Biochemist: What are we starting from, and how does it sit?

Structural biologist: The target is a YhbY family RNA-binding protein from Thermosphaera aggregans: MDEEVRGEDFRERLKERRRGKVDIRIGKKGVTESLLEEVRRRLEKQGVVKVKVLKSARAEPGFNREEFAEEVARAVGGVLREVKGYTFIIVKKDR

The binder is a nanobody, numbered sequentially along its chain: QVQLQESGGGLVQAGGSLRLSCAASGNTSLILKTGWYRQAPGKERELVAGIYADGDTDYADSVKGRFTISRDNAKNTVYLQMNSLKPEDTAVYYCAVKLLRPGGSTRGYDYWGQGTQVTVSS

Here is the predicted structure of the unmutated complex.
């Protein structure tokens, strides 16, 4: 499958997430190994994943949404694409 | 929730080599970064080398080209290969880990080892 065809599929999936589609929510349990595995699976399968950090997960003083988003992206081997409010989009590194 | 065990320190002649090991146990799947720090008498603790969960590395300028940080995922162990050692490398070397969690700070490490002495004689 050539790069241009995959690029257009990726762009459409990215548009869906920018329009509001959220794939994963981080709640009271915080970051767990199973959550990171789920992020990795979605990245491999779709090339893009949108994560929302719920209020219950960000109650600690000093929460930094940009820093946290970058840390999650690193942990799953992806690239941080966008941070908007308490959501962020990670894409597969070949993108 | 993470325990760190350093090993590999000792006394070595200038120009020699040592390999430090940092074995991690406990809840290791959430480790974002493992770092080696050192502290010489009368000086502040300084970063020597770090390795992120994605494999990215960073190094202090004073050790670039001489030290290599690496990771053995099967053993949950991070290594610091120290070549071309100089008397100025004499210090207590500490392993530290930073966990991934909401509300975390980029300034802090969550767990530290007890340190291992490296002494480089001239």

It has no reliable placement on the target. Every structure and binding effect here is a computed estimate, not a measurement.

Biochemist: Does Arg101Val, in the binder's CDR3, hurt binding?

Structural biologist: Yes, it is predicted to. A long, positive side chain becomes short and hydrophobic, but neither version docks convincingly, so contacts can't explain the loss.

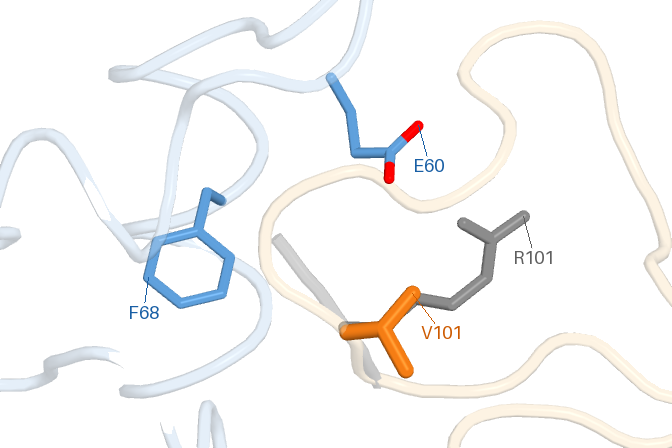
Arg101Val near target Glu60 and Phe68, with the old side chain gray, the new one orange and target residues blue. In every panel, a dashed line is a polar contact in that particular model; the text follows the consensus of the predictions, so the two can differ.

Biochemist: How does Tyr52His in CDR2, with Leu100Thr in CDR3, compare?

Structural biologist: It is a worse binder in the prediction. Both side chains become smaller and more polar. The placement stays uncertain, and their effects can't be separated.

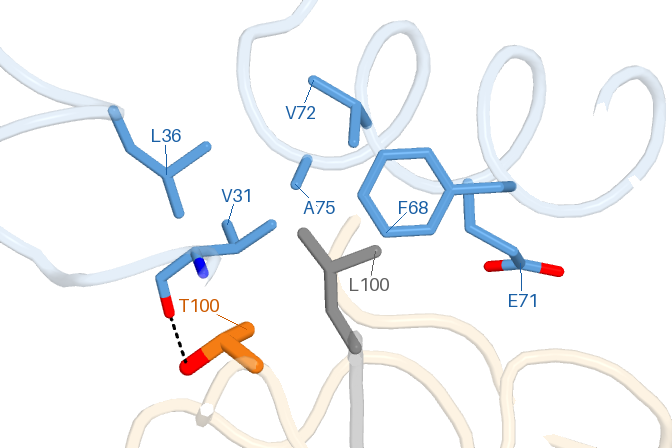
Leu100Thr near target Val31, Leu36 and Phe68.

Biochemist: Is Pro102Gly predicted to bind more strongly?

Structural biologist: No, more weakly. Glycine may loosen CDR3 where proline restrains it, though there is no trustworthy pose to check that against.

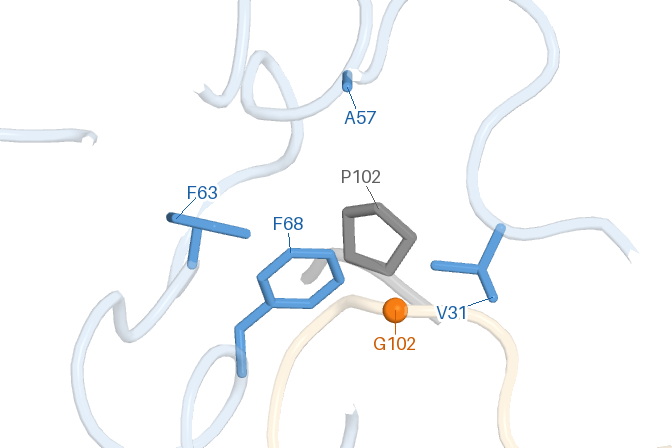
Pro102Gly near target Ala57, Phe63 and Phe68.

Biochemist: What is the net effect of Arg101Pro?

Structural biologist: A predicted loss, again without a settled pose. Like valine, proline removes arginine's charge and reach, which may be the common cause.

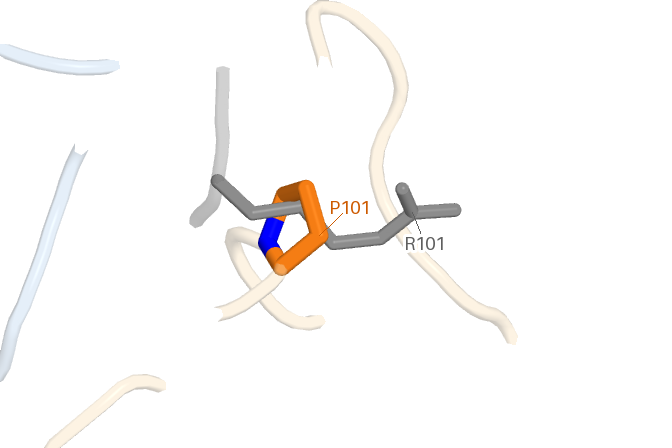
Arg101Pro, with the old binder laid onto the new pose and no target residue close enough to draw.

Biochemist: Does Leu32Arg, in CDR1, hurt?

Structural biologist: Yes, predicted binding falls. Swapping a hydrophobic side chain for a positive one leaves the docking unresolved, so the starting sequence remains the working design.

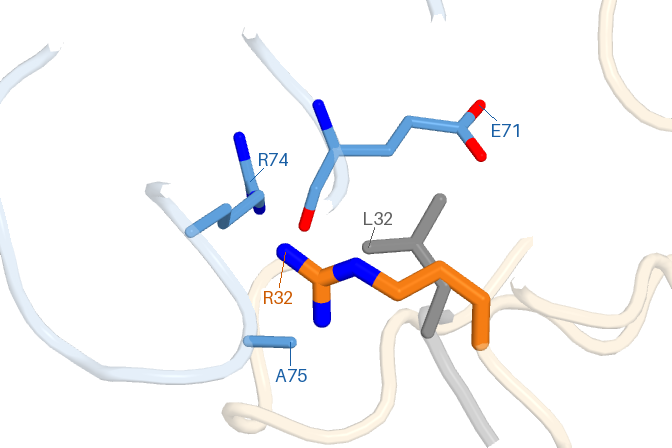
Leu32Arg near target Glu71, Arg74 and Ala75.

Biochemist: And Leu32Tyr: better, worse or equivalent?

Structural biologist: A better binder, as modelled, and it becomes the working design. A definite pose emerges, with the binder's Tyr32 resting against Glu71 and Arg74 on a target helix. A broad ring plausibly lies along those long side chains better than leucine does.

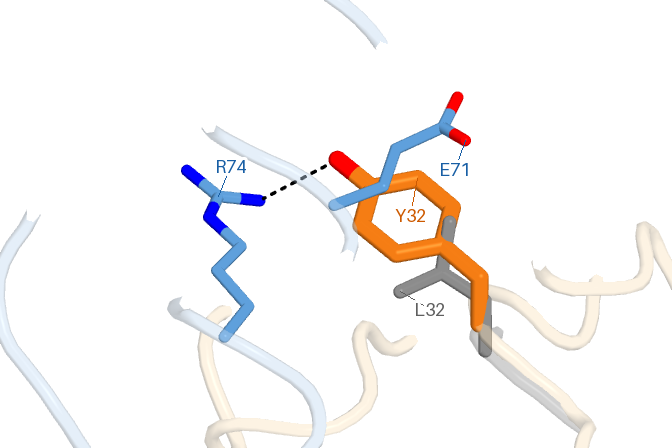
Leu32Tyr beside target Glu71 and Arg74.

Biochemist: Does Asp54Ser, in CDR2, strengthen binding?

Structural biologist: No, it is expected to weaken it. The binder's Asp54 touches target Arg74 and forms a salt bridge with it. With neutral serine the pose becomes uncertain, suggesting that the charge pairing helps anchor it.

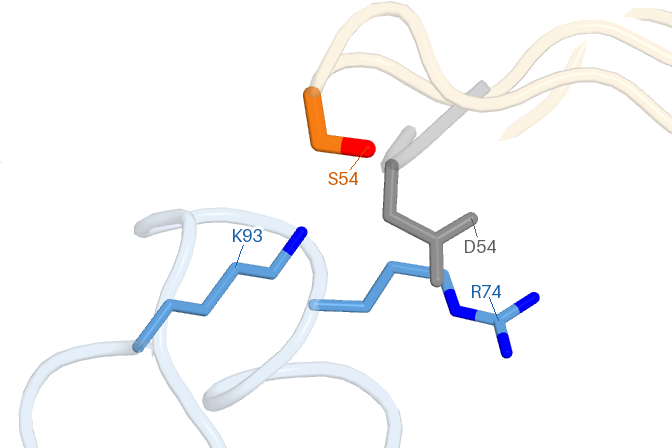
Asp54Ser near target Arg74 and Lys93.

Biochemist: What does Gly103Leu, in CDR3, do overall?

Structural biologist: It brings a large predicted loss. The binder's Gly103 makes a backbone hydrogen bond to the backbone of target Asn64, and with leucine no clear pose survives. The loop, as it sits here, may not accommodate the bulk.

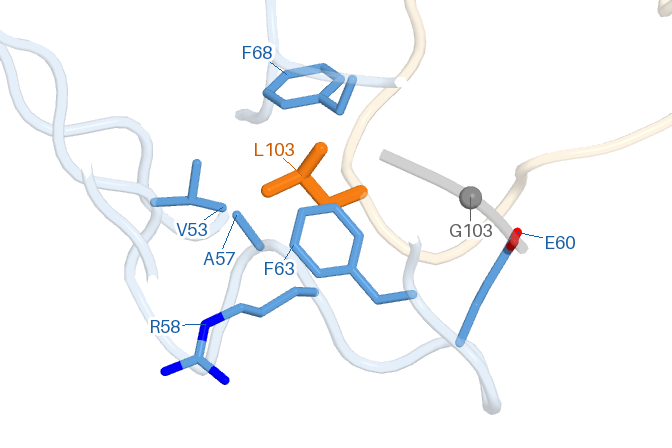
Gly103Leu laid onto the earlier design's pose, near target Ala57, Phe63 and Phe68.

Biochemist: Do Tyr32Leu and Leu99Ala together hurt binding?

Structural biologist: Yes, severely in the prediction, and the docking turns unreliable. The binder loses its ring against target Glu71 and Arg74, which fits the earlier comparison with leucine. Its Leu99 has no consistent target contact, but could still contribute by supporting CDR3.

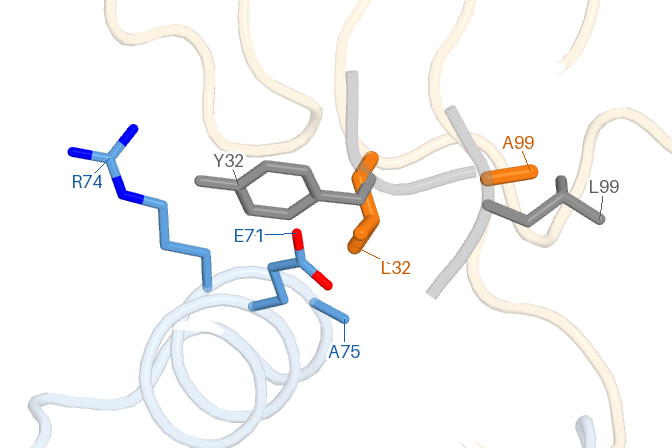
Tyr32Leu and Leu99Ala, with target Glu71, Arg74 and Ala75.

Biochemist: How would you rate Tyr32Lys?

Structural biologist: A far worse binder, as computed. Lysine could in principle pair with target Glu71, but tyrosine's packing gives way to an uncertain pose. A flexible positive chain seems a poor substitute for a ring, especially beside target Arg74.

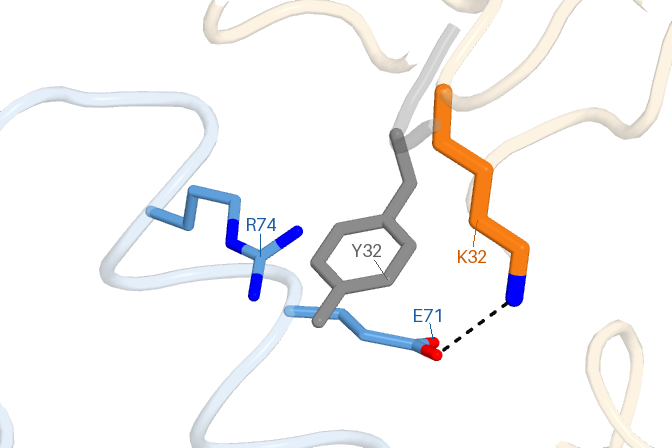
Tyr32Lys near target Glu71 and Arg74.

Biochemist: Is Tyr52Trp with Pro102Val predicted to bind more strongly?

Structural biologist: No, much more weakly. In the working design, Tyr52 leans on target Arg74, while Pro102 meets the target's hydrophobic Ala57, Phe63 and Phe68. The variant has no dependable pose. The bigger ring, the altered loop backbone or both could be responsible.

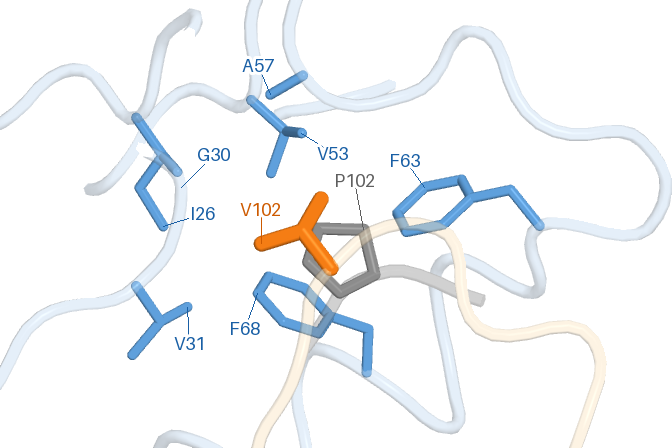
Pro102Val near target Ala57, Phe63 and Phe68.

Biochemist: What is the net effect of Tyr32His?

Structural biologist: A loss in predicted binding, though milder than with lysine. Histidine keeps tyrosine's contacts with target Glu71 and Arg74. I infer that a flat ring holds the pose, and that tyrosine's larger one covers the site better.

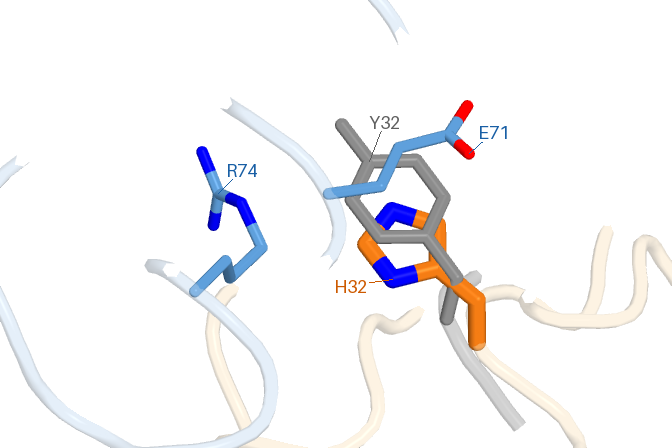
Tyr32His beside target Glu71 and Arg74.

Biochemist: Does Tyr52Thr hurt?

Structural biologist: Yes, the predicted drop is large, and the placement becomes doubtful. Aromatic rings pack well against arginine, and threonine is probably too short to replace tyrosine's contact with target Arg74.

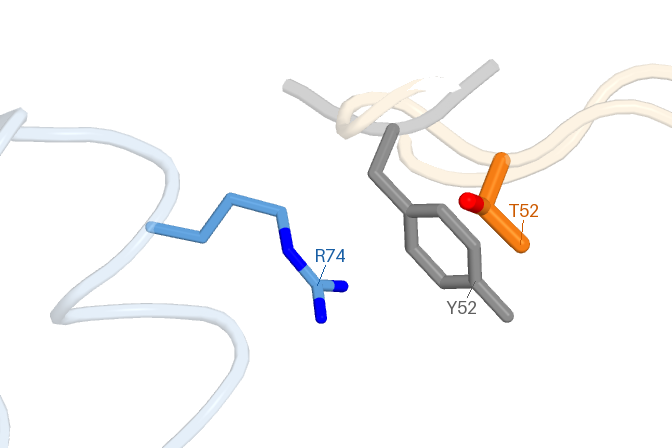
Tyr52Thr near target Arg74.

Biochemist: Where does Tyr52Gln with Asp54Phe land?

Structural biologist: Far worse in predicted binding, with no clear docking. The edits replace two partners of target Arg74, a ring and a negative charge. That agrees with the single edits at these positions, though I can't divide the loss between them.

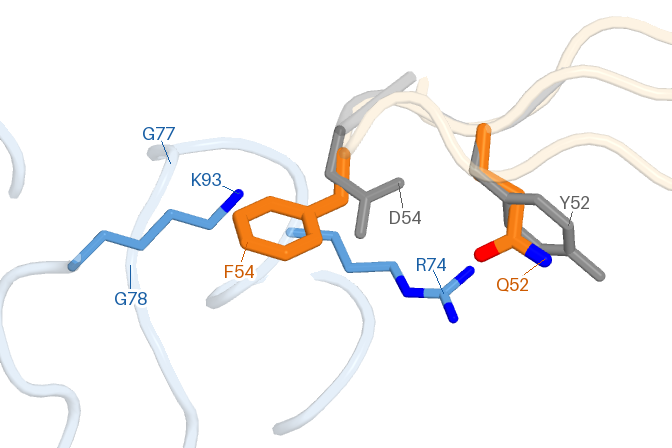
Tyr52Gln and Asp54Phe laid onto the earlier design's pose, near target Arg74 and Lys93.

Biochemist: Does Leu100Val with Gly103Leu bind more strongly?

Structural biologist: Yes, it is predicted to, and both edits enter the working design. The pose shifts. The binder's Val100 keeps leucine's contacts with target Val31, Phe68, Glu71 and Val72, but gives up Leu36. Its Leu103 trades glycine's hydrogen bond for a largely hydrophobic patch of the target: Ile26, Gly30, Val53, Ala57, Phe63 and Phe68.

Elsewhere, binder Leu30 moves from target Thr32 to Leu36, binder Tyr32 reaches target Ala75, and the backbone of binder Ser29 hydrogen-bonds to target Arg40. The binder's Lys98 loses a salt bridge to target Glu71, and its Asp54 no longer packs against target Arg74.

Since Gly103Leu alone is strongly unfavorable, the smaller valine may let the loop reseat so that leucine fits. There is no design with Leu100Val alone to settle that.

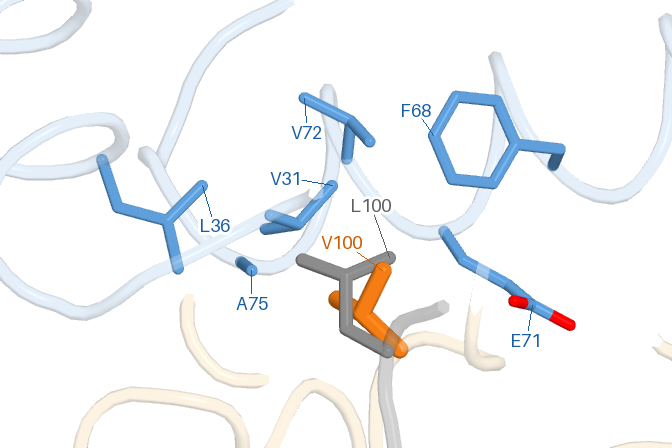
Leu100Val near target Val31, Leu36, Phe68 and Val72.

Biochemist: What is the net effect of Ile31Val, in CDR1?

Structural biologist: A predicted gain, so it is carried forward. Isoleucine only grazes target Ala75, and valine has no lasting contact. Binder Leu30 regains target Thr32, while backbone hydrogen bonds from binder Ser29 to target Arg40 and binder Asp54 to target Lys93 disappear. These changes don't clearly explain the improvement.

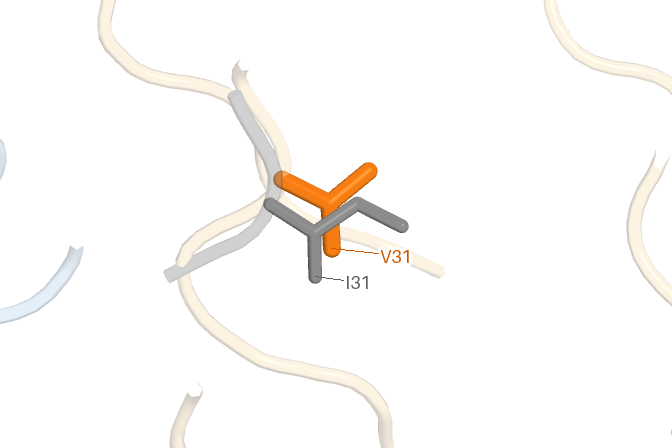
Ile31Val, with no target residue close enough to draw.

Biochemist: Does Arg101Asn hurt binding?

Structural biologist: Yes, heavily, according to the prediction. The binder's Arg101 lies against target Phe63, Phe68 and Glu71, forms salt bridges with Glu67 and Glu71, and makes a backbone hydrogen bond to Glu71. Asparagine merely brushes Phe68 and Glu71.

Binder Pro102 picks up target Val31, but the binder's Tyr32, Asp54 and Asp56 lose target Ala75, Gly77 and Lys93, respectively. Arginine's combination of length and charge seems to steady the wider interface, consistent with the valine and proline results.

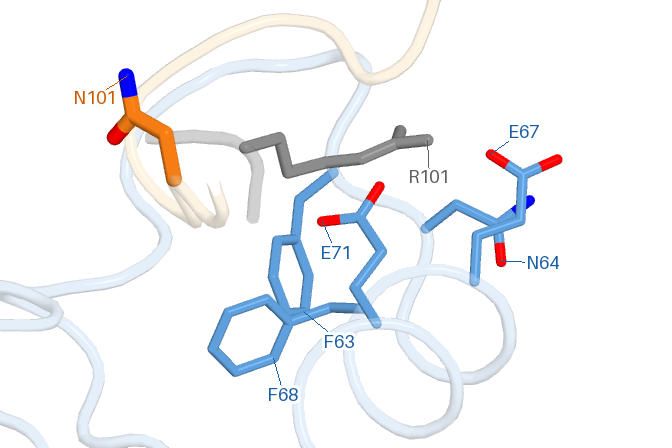
Arg101Asn near target Phe63, Glu67, Phe68 and Glu71.

Biochemist: Is Ser29Ala, in CDR1, better, worse or equivalent?

Structural biologist: About equivalent in predicted binding, so the working design keeps serine. Both residues touch target Glu33, which suggests that the hydroxyl adds little.

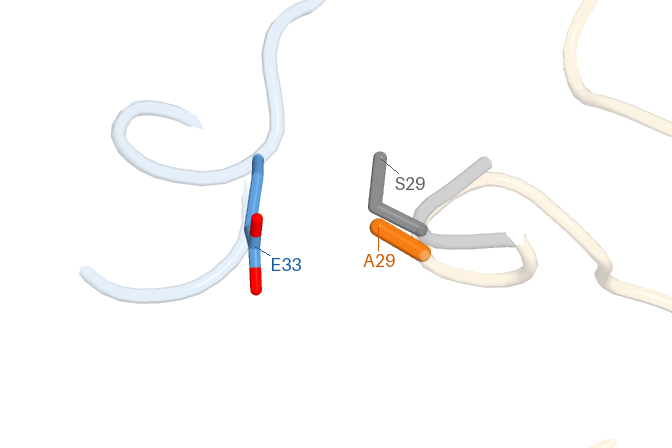
Ser29Ala beside target Glu33.

Biochemist: Is Gly104Thr, in CDR3, predicted to bind more strongly?

Structural biologist: Yes, and it joins the working design. Glycine skims target Ala59, Glu60 and Phe63, and threonine skims only Glu60, so contacts don't account for the gain. Threonine might stiffen the loop, but that is conjecture.

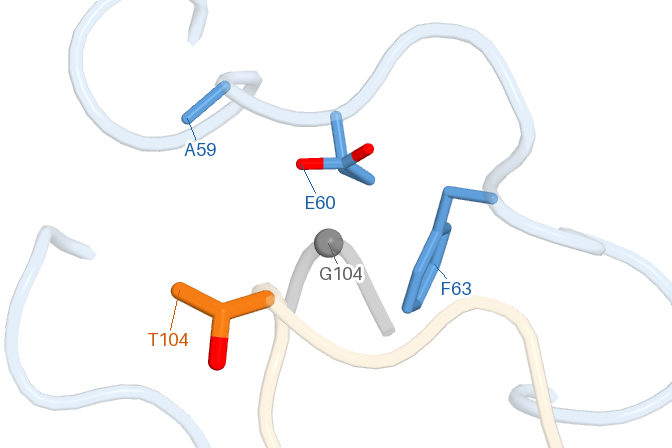
Gly104Thr near target Ala59, Glu60 and Phe63.

Biochemist: Which design is best overall?

Structural biologist: That last one, carrying Ile31Val, Leu32Tyr, Leu100Val, Gly103Leu and Gly104Thr: QVQLQESGGGLVQAGGSLRLSCAASGNTSLVYKTGWYRQAPGKERELVAGIYADGDTDYADSVKGRFTISRDNAKNTVYLQMNSLKPEDTAVYYCAVKLVRPLTSTRGYDYWGQGTQVTVSS

It is predicted to bind far better than the start, with a confidently modelled interface.

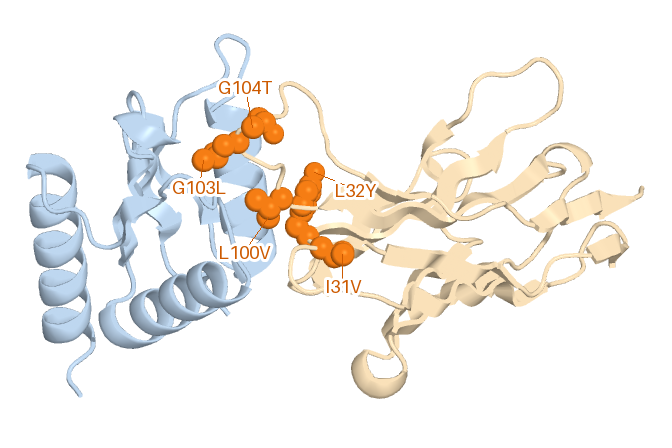
The final complex, with the target pale blue, the binder pale orange and side chains that differ from the start as orange spheres.

Biochemist: So what does this target want from a binder?

Structural biologist: The predictions favor matching the charges along one target helix while covering the hydrophobic surface beside it. Around target Arg74, that means tyrosines at binder positions 32 and 52, with aspartates at 54 and 56 forming salt bridges to both Arg74 and Lys93. Target Glu67 and Glu71 suit the binder's Arg101, whose long side chain also packs against target Phe63 and Phe68.

For the hydrophobic surface, they favor binder Val100 and Leu103 as a pair, valine against target Val31, Phe68 and Val72, and leucine against target Val53, Phe63 and Phe68. The binder's Leu30 adds cover over target Val31 and Leu36. Its Val31 and Thr104 are favored despite little direct contact, and position 29 accepts serine or alanine.

They disfavor leucine or a positive chain at binder position 32, losing the ring at 52, removing the charge at 54, shorter neutral residues at 101, and leucine at 103 while 100 is still leucine.